Mutating an antibody Fv against ribosomal protein eL14

Let's begin with the surface our antibody covers on eL14, a protein of the large ribosomal subunit, here from Boreoeutheria. On one side, a helix and nearby loops present a cluster of lysines and arginines. On the other, strands offer hydrophobic side chains beside an aspartate.

Here is the target: MVFRRFVEVGRVAYISFGPHAGKLVAIVDVIDQNRALVDGPCTRVRRQAMPFKCMQLTDFILKFPHSARQKYVRKAWEKADINTKWAATRWAKKIDARERKAKMTDFDRFKVMKAKKMVSFQMYVCI

And here is the starting Fv: VH: QVQLVQSGAEVKKPGSSVKVSCKASGYTDDDYDVHWVRQAPGQGLEWMGWIDSYQDETQYNEKFKGRVTITADKSTSTAYMELSSLRSEDTAVYYCARDEDYEEYWGQGTTVTVSS VL: DIQMTQSPSSLSASVGDRVTITCKASQNILRYLAWYQQKPGKAPKSLISSATTLASGVPSRFSGSGSGTDFTLTISSLQPEDFATYFCQQFLIKPLTFGQGTKVEIK

Backbone model:
Amino acid sequence: MVFRRFVEVGRVAYISFGPHAGKLVAIVDVIDQNRALVDGPCTRVRRQAMPFKCMQLTDFILKFPHSARQKYVRKAWEKADINTKWAATRWAKKIDARERKAKMTDFDRFKVMKAKKMVSFQMYVCI
Amino acid sequence: QVQLVQSGAEVKKPGSSVKVSCKASGYTDDDYDVHWVRQAPGQGLEWMGWIDSYQDETQYNEKFKGRVTITADKSTSTAYMELSSLRSEDTAVYYCARDEDYEEYWGQGTTVTVSS
Amino acid sequence: DIQMTQSPSSLSASVGDRVTITCKASQNILRYLAWYQQKPGKAPKSLISSATTLASGVPSRFSGSGSGTDFTLTISSLQPEDFATYFCQQFLIKPLTFGQGTKVEIK
């Protein structure tokens, strides 16, 4: 089976990289083949252009007209109760568990004065 | 049906401030998101800024940043725009506007005249 | 900031004429374009949102078209109440910006 999630107006996406990493947004429009216009009025992300490579699509789709003003994106998000539904997903729970492990690991490293091992990570500039 | 009623006309001296009110009536929701737009005599429309009551933040046109303050009073359903350090070029009609149920509503306008 | 340029700045027309007003954005604004009508001494009135969608109560003789950078407002058969100034406005990126206006006058 190929793809089940499409880039489309109303699609909720998870931001993987950049200053808003870890937050959810709604796709309000497609700007071009590489970028979407996103808006996160309920997750503190101002409407902005965002590369598709910086986001992962969720199964959630909101109903609002295309070119919708922020107020109507917010109302659709609140009506669908996306924040609660997201928190109940296995995906969100896995993220939360990794964050708890990372906090405990950092605490253990501090206690035992752990050596200078660096964890490699990828960092992108999202615009 | 939503109505936006603005405060009355004002005559001001250069260097002073003006505070224009915009009272909403007939509202069916509790947000106070309001845009402020001005129009100098015989000129086009100029967006001044807005208040987002849900995010509890304001955004201003950089042209006016430092001189404009937009606030709202939830208990009276009234938004305010204050423009300080008035100049003669600030003579204009000042409008408030908002979206409600996919409709746009505008206040009647407030004429502010700045003259020495 | 996104500049909005209207053409023409003014025009004279008779009742029944077809009137076309253009609006050009300095960069791609998708369909985030509104049209307003303003009569002397009155607040602007919304005519069209999202480039093509008529506002409630607006007569069907008004229509909008375009996307990206080039937009058109058309009045198919001008009526006496349509003599006014028309503005386009982009609402994609703050600051929100208006065209300079097009005054439609009686010939």
């Amino acid at each position: 089976m190929v793809f089940r999630r499409f880039v489309e107006v109303g699609r909720v996406a998870y931001i993987s990289f950049g200053p808003h990493a870890g937050k959810l947004v709604a796709i309000v429009d497609v700007i071009d083949q590489n970028r979407a216009l996103v808006d996160g009025p309920c997750t503190r992300v101002r409407r902005q252009a965002m590369p598709f490579k910086c986001m992962q699509l969720t199964d959630f789709i909101l109903k609002f007209p295309h070119s919708a003003r922020q107020k109507y994106v917010r109302k659709a998000w609140e009506k669908a109760d996306i924040n609660t539904k997201w928190a109940a997903t296995r995906w969100a729970k896995k993220i939360d568990a990794r964050e708890r492990k990372a906090k405990m690991t950092d605490f253990d490293r501090f206690k035992v004065m752990k050596a200078k091992k660096m964890v490699s990570f990828q960092m992108y500039v999202c615009i | 049906q939503v109505q936006l009623v603005q405060s009355g006309a004002e005559v001001k001296k250069p260097g002073s401030s003006v505070k224009v009110s915009c009272k909403a009536s007939g509202y069916t929701d509790d947000d106070y998101d309001v845009h402020w737009v001005r129009q100098a005599p015989g000129q086009g429309l100029e967006w001044m800024g807005w208040i987002d009551s849900y995010q509890d933040e304001t955004q201003y046109n950089e042209k006016f940043k430092g001189r404009v303050t937009i606030t709202a009073d939830k208990s009276t359903s009234t938004a305010y725009m204050e423009l300080s350090s008035l100049r003669s070029e600030d003579t204009a009609v000042y409008y408030c506007a908002r979206d409600e149920d996919y409709e746009e509503y505008w206040g009647q306008g407030t004429t502010v005249t700045v003259s020495s | 900031d996104i500049q909005m340029t209207q053409s023409p700045s003014s025009l004279s027309a008779s009742v029944g004429d077809r009137v076309t007003i253009t609006c050009k954005a300095s960069q791609n604004i998708l369909r985030y374009l509104a049209w307003y009508q303003q009569k002397p001494g009155k607040a602007p009135k919304s005519l069209i949102s999202s480039a093509t969608t008529l506002a409630s109560g607006v007569p069907s003789r008004f229509s909008g078209s375009g996307s990206g950078t080039d937009f058109t407002l058309t009045i198919s058969s001008l009526q006496p109440e349509d003599f006014a100034t028309y503005f386009c406005q982009q609402f994609l990126i703050k600051p929100l910006t208006f065209g300079q206006g097009t005054k439609v006058e009686i010939k």

Every structure and every verdict on binding comes from computation, with nothing measured. Numbering runs sequentially along each chain, without an antibody scheme. I always call antibody residues heavy or light, so any other residue is the target's. Each variant is built on, and compared with, the best design so far, which I call the reference.

1. We begin with heavy D99F + light F91Y. Heavy Asp99, in CDR-H3, forms a salt bridge with Arg69 and touches Lys71 and Tyr72, while light Phe91, in CDR-L3, rests against Arg69. Under these mutations, predicted affinity goes down. No reliable pose emerges. Losing the charge beside Arg69 may matter, but we cannot separate the two mutations.

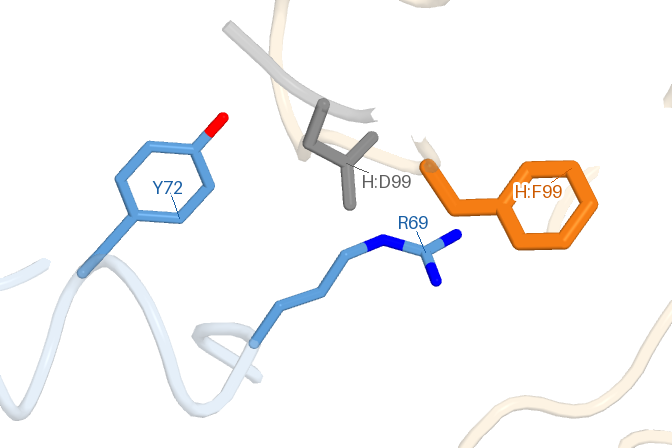
Heavy D99F overlaid on the reference near Arg69 and Tyr72, with the old side chain gray, the new one orange and target residues blue. Each close-up shows one of several predicted models, with close polar atoms joined by dashes; the text counts only contacts that most of the models share.

2. Next is heavy E57D, shortening a CDR-H2 acid that pairs with Arg46. In its presence, modelled binding appears enhanced, and this becomes the reference. The salt bridge survives, and nearby heavy Tyr54 and heavy Gln55 gain packing against Cys42 and Pro41, although heavy Glu104 loses its bridge to Arg69. The shorter side chain perhaps lets the loop settle closer.

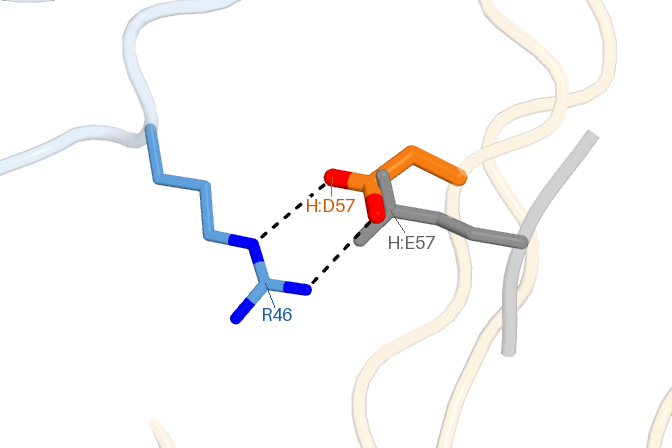
Heavy E57D beside target Arg46.

3. Now take heavy Y54D + R98Q + Y102L. Heavy Tyr54 contacts Cys42, Arg74 and Glu78, heavy Arg98 sits near the similarly charged Lys71, and heavy Tyr102 lies against Pro65 and Tyr72. In terms of predicted binding, this is a large step backward. The pose is uncertain, but losing two aromatic rings plausibly outweighs any relief from repulsion.

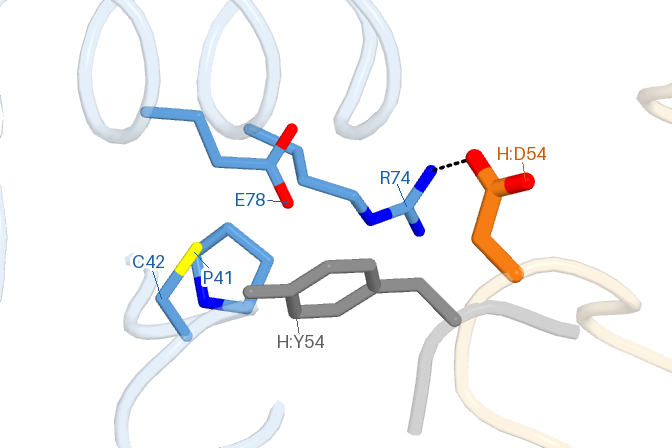
Heavy Y54D with target Pro41, Cys42, Arg74 and Glu78.

4. Light L30I + F91W + L92V reshapes three hydrophobic residues. The first touches Asp29 and Ile31, the second Arg69, and the third Leu37. According to the prediction, the antibody holds the target better, so we carry all three forward. Each keeps its partners, and light Asn28 now packs against Ile31 and hydrogen-bonds to its backbone, while some heavy-chain contacts drop away. I infer a better fit for the set as a whole.

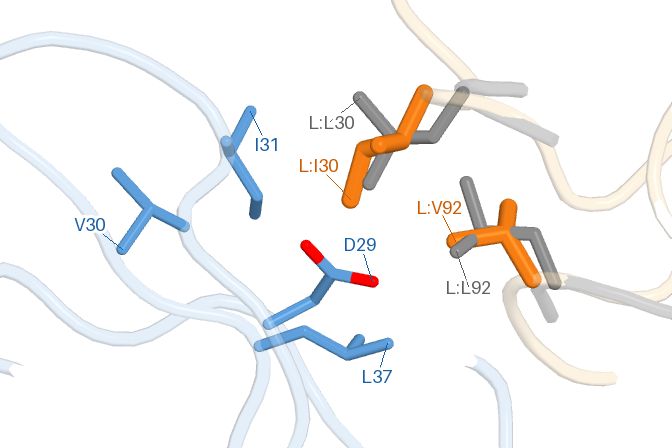
Light L30I + L92V with target Asp29, Val30, Ile31 and Leu37.

5. Consider heavy D33G + D52G. Heavy Asp33 has no consistent partner on the target, and heavy Asp52 only grazes Gln70. With both glycines in place, predicted binding is far weaker than for the reference. There is no dependable pose, and the old contacts don't explain the loss. Glycine may loosen the loops, or the missing negative charge may matter.

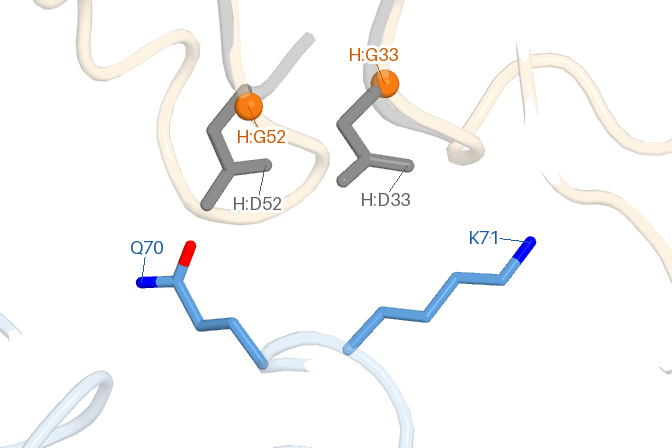
Heavy D33G + D52G overlaid on the reference near target Gln70 and Lys71.

6. We turn to light R31F + Y32R + I93V. Light Arg31 pairs with Asp29 and touches His66. Light Tyr32 hydrogen-bonds to Asp29 and lies against Leu37 and Ser67, and light Ile93 meets Leu37 and Gln48. Under these mutations, computed affinity falls sharply. The model cannot place the antibody reliably, though disrupting both polar links to Asp29 is a likely contributor.

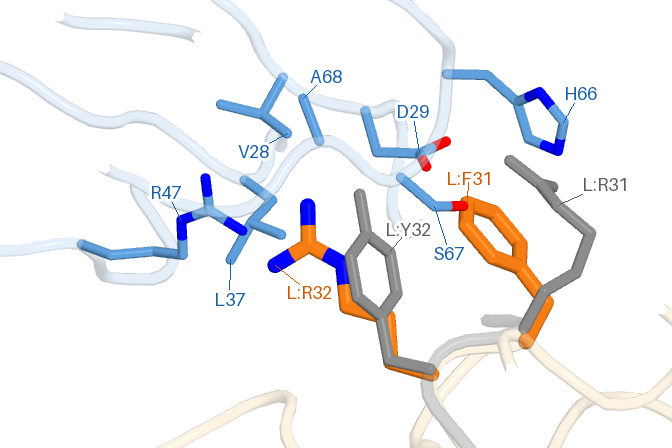
Light R31F + Y32R overlaid on the reference near target Asp29, Leu37, His66 and Ser67.

7. Light I30Y puts an aromatic ring where the CDR-L1 isoleucine meets Asp29 and Ile31. In its presence, predicted binding appears greatly diminished. Without a trustworthy pose, I can only suggest that tyrosine is too bulky for a site that accepts leucine and isoleucine.

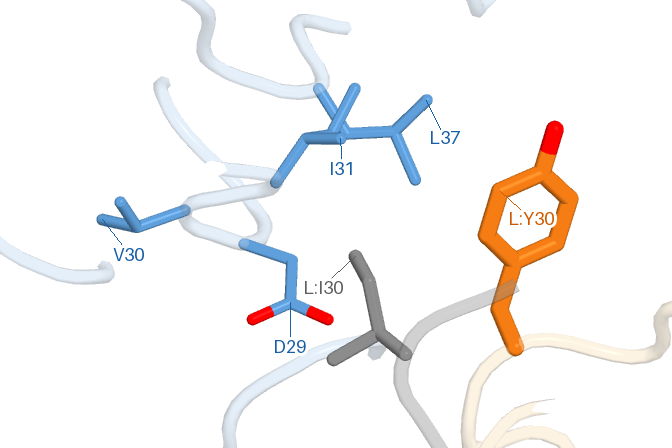
Light I30Y with target Asp29, Val30, Ile31 and Leu37.

8. Light W91Y changes the ring lying against Arg69. In terms of computed binding, it is a step backward from the reference. Tyrosine still meets Arg69, but light Arg31 loses its bridge to Asp29, and light Asn28 its packing on Ile31. Tryptophan's broader face may seat the light chain better.

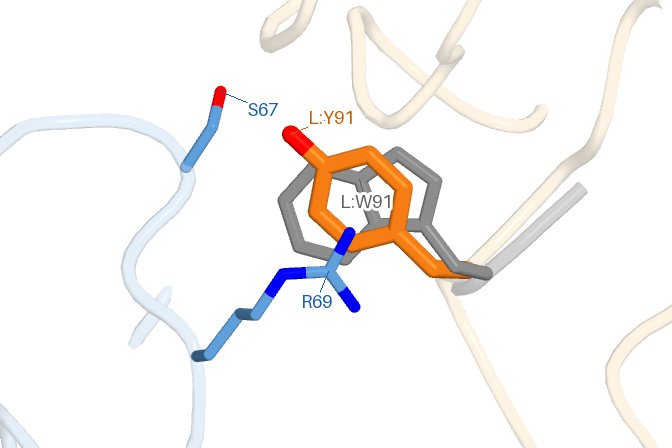
Light W91Y beside target Ser67 and Arg69.

9. Heavy D57E + light I30L restores two starting residues, at sites touching Arg46 and the Asp29–Ile31 strand respectively. According to the prediction, the antibody becomes worse at holding the target. Both positions keep their partners, but light Asn28 loses contact with Ile31. This fits the earlier preference for heavy Asp57, leaving the leucine's share unknown.

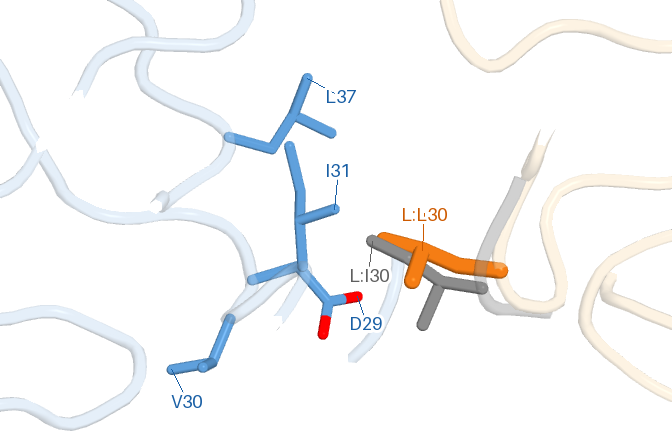
Light I30L with target Asp29, Val30, Ile31 and Leu37.

10. Heavy Q55E adds charge to a residue that hydrogen-bonds to the Pro41 backbone and leans on Arg74. With it in place, binding is predicted to be weaker. Both contacts disappear, and the glutamate sits near Glu78. Repulsion and the loss of a hydrogen-bond donor probably outweigh a new bridge from heavy Asp52 to Arg74.

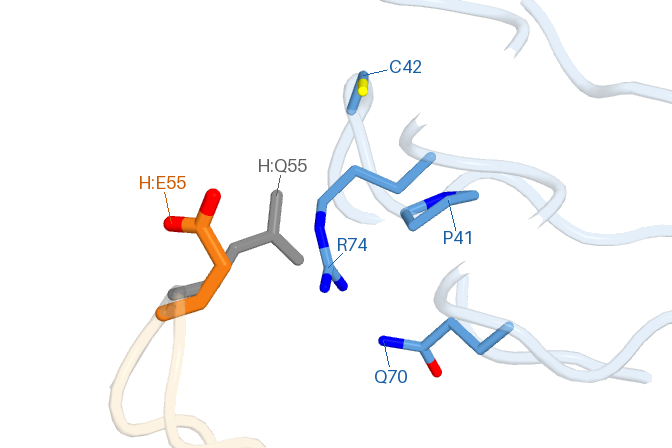
Heavy Q55E with target Pro41, Cys42, Gln70 and Arg74.

11. Now consider heavy D29E + light I30F + light S50Q. Heavy Asp29 skims Lys71 and Lys75, light Ile30 rests on target Asp29 and Ile31, and light Ser50 just reaches Ser67. Under this combination, expected affinity drops steeply. No convincing pose results. A ring at light position 30 is again a suspect, though it isn't isolated here.

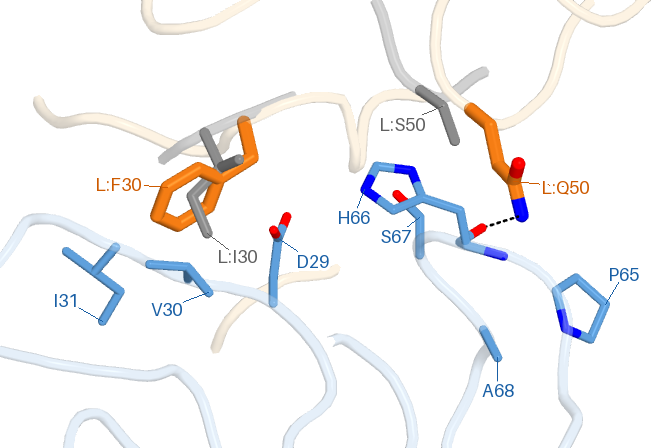
Light I30F + S50Q with target Asp29, Ile31, His66 and Ser67.

12. Heavy D31W + E100I replaces two acids, the first paired with Arg74 and the second brushing Lys71. In their presence, modelled binding appears essentially unaffected, and the reference stays. The tryptophan spreads across Lys71, Arg74 and Lys75, while the isoleucine grazes Tyr72. Heavy Asp33 and heavy Asp52 pick up bridges to Lys71 and Arg74, so packing and neighbouring acids may compensate.

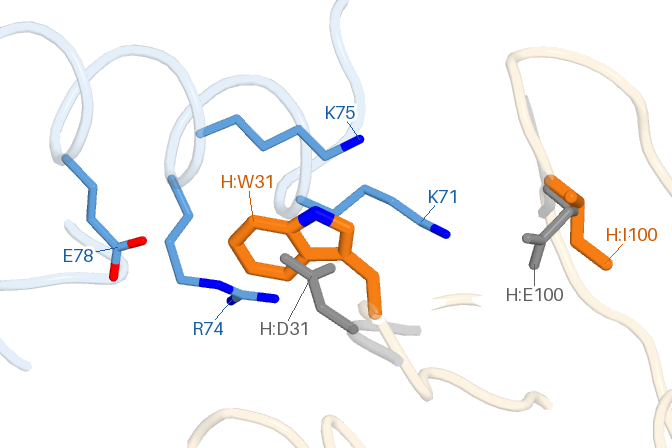
Heavy D31W + E100I with target Lys71, Arg74, Lys75 and Glu78.

13. Next comes heavy Y54V + D57Y + E100P. The old residues respectively lean on Arg74, pair with Arg46 and brush Lys71. In terms of predicted binding, this is a major setback. Neither valine nor proline holds a steady contact, and the new tyrosine packs and hydrogen-bonds with Arg46. Losing both the ring on Arg74 and the salt bridge probably contributes.

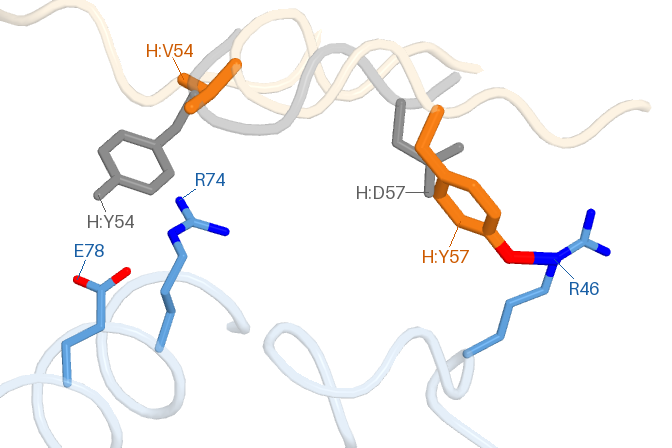
Heavy Y54V + D57Y with target Arg46, Arg74 and Glu78.

14. Heavy E100Q + light S50P alters two residues in marginal contact with Lys71 and Ser67 respectively. According to the prediction, the pair improves the antibody's hold, and it joins the reference. The proline packs against Ser67, the glutamine stays peripheral, and heavy Asp101 gains a backbone hydrogen bond to Tyr72. Either mutation might help by adjusting loop shape.

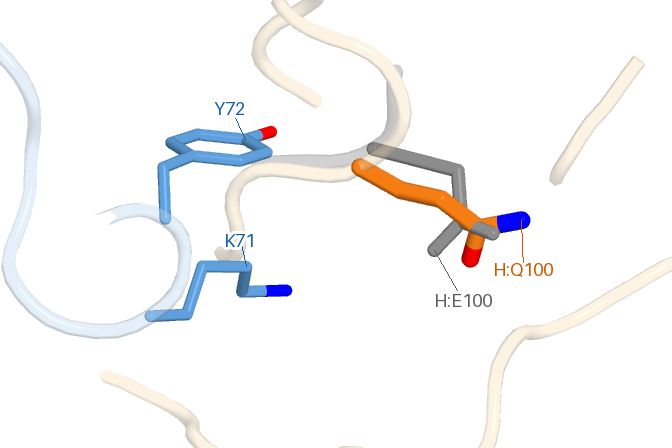
Heavy E100Q beside target Lys71 and Tyr72.

15. Take light N28E + Y32F + I93V. Light Asn28 hydrogen-bonds to the Ile31 backbone and light Tyr32 to Asp29, while light Ile93 touches Leu37 and Gln48. With these mutations in place, computed binding is much weaker. Phenylalanine keeps the ring's packing, but both hydrogen bonds vanish and valine makes no lasting contact. Together, these losses probably loosen the grip on the strands.

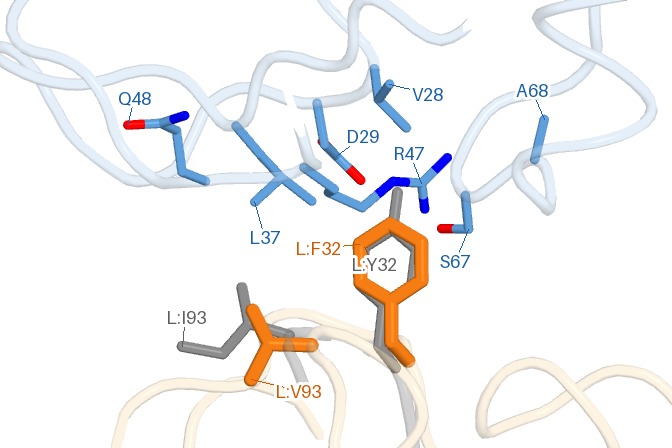
Light Y32F + I93V with target Val28, Asp29, Leu37, Gln48 and Ser67.

16. Light W91E puts an acid where tryptophan covers Ser67 and Arg69. Under this mutation, predicted affinity goes far down. Glutamate does form a salt bridge with Arg69, but heavy Asp99 loses its hydrogen bonds to Lys71 and Tyr72, and heavy Asp29 its bridge to Lys75. A matching charge apparently cannot replace the ring's support.

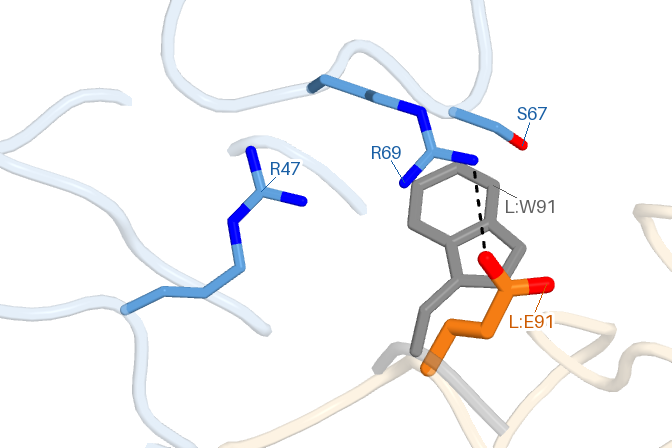
Light W91E with target Arg47, Ser67 and Arg69.

17. Now heavy D31Y + D52S + Y102I. Heavy Asp31 pairs with Arg74 and Lys75, heavy Asp52 skims Gln70, and heavy Tyr102 contacts Pro65 and Tyr72. In the presence of these mutations, modelled binding appears diminished. Heavy Tyr31 lies along the helix and hydrogen-bonds to Glu78, the serine grazes Arg74, and the isoleucine finds no stable partner. Since a ring at heavy position 31 is tolerated in variant 12, I suspect the loss of heavy Tyr102, though nothing isolates it.

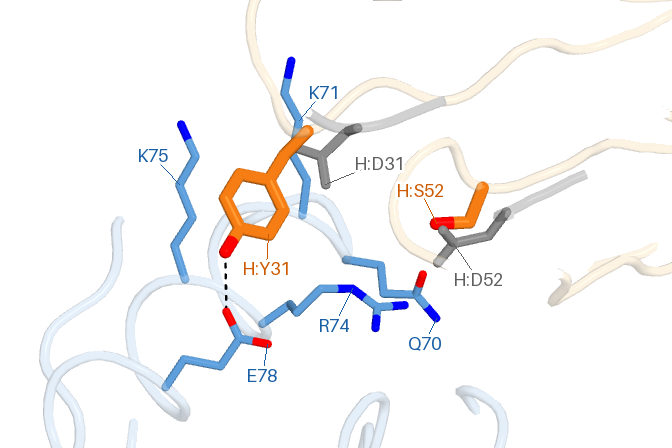
Heavy D31Y + D52S with target Gln70, Lys71, Arg74, Lys75 and Glu78.

The best design overall carries heavy E57D + E100Q and light L30I + S50P + F91W + L92V. It is predicted to bind far better than the start, with a confidently modelled interface.

Here is its sequence: VH: QVQLVQSGAEVKKPGSSVKVSCKASGYTDDDYDVHWVRQAPGQGLEWMGWIDSYQDDTQYNEKFKGRVTITADKSTSTAYMELSSLRSEDTAVYYCARDQDYEEYWGQGTTVTVSS VL: DIQMTQSPSSLSASVGDRVTITCKASQNIIRYLAWYQQKPGKAPKSLISPATTLASGVPSRFSGSGSGTDFTLTISSLQPEDFATYFCQQWVIKPLTFGQGTKVEIK

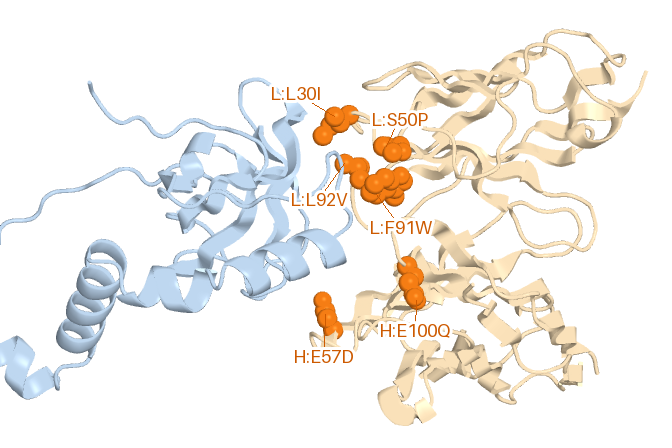
The final complex, with the target pale blue, the antibody pale orange and side chains that differ from the start as orange spheres.

So what does this target want? Along its basic side, the predictions favor well-placed acids: aspartate over glutamate at heavy 57 for Arg46, with heavy Asp29, Asp31, Asp33 and Asp99 around the helix. They also favor rings, especially light Trp91 against Arg69 and, judging from combined mutations, heavy Tyr54 against Arg74 and heavy Tyr102 against Pro65 and Tyr72.

On the strands, they favor aliphatic side chains at light 30, 92 and 93, with light Asn28, Arg31 and Tyr32 supplying polar links to the target's Ile31 backbone and Asp29. At the edge, they prefer heavy Gln100 and light Pro50 as a pair.

They disfavor a ring at light 30, paired glycines at heavy 33 and 52, and glutamate at heavy 55 or light 91. Even on a surface this positive, an added acid is predicted to cost binding where it displaces a useful hydrogen-bond donor or a broad aromatic face.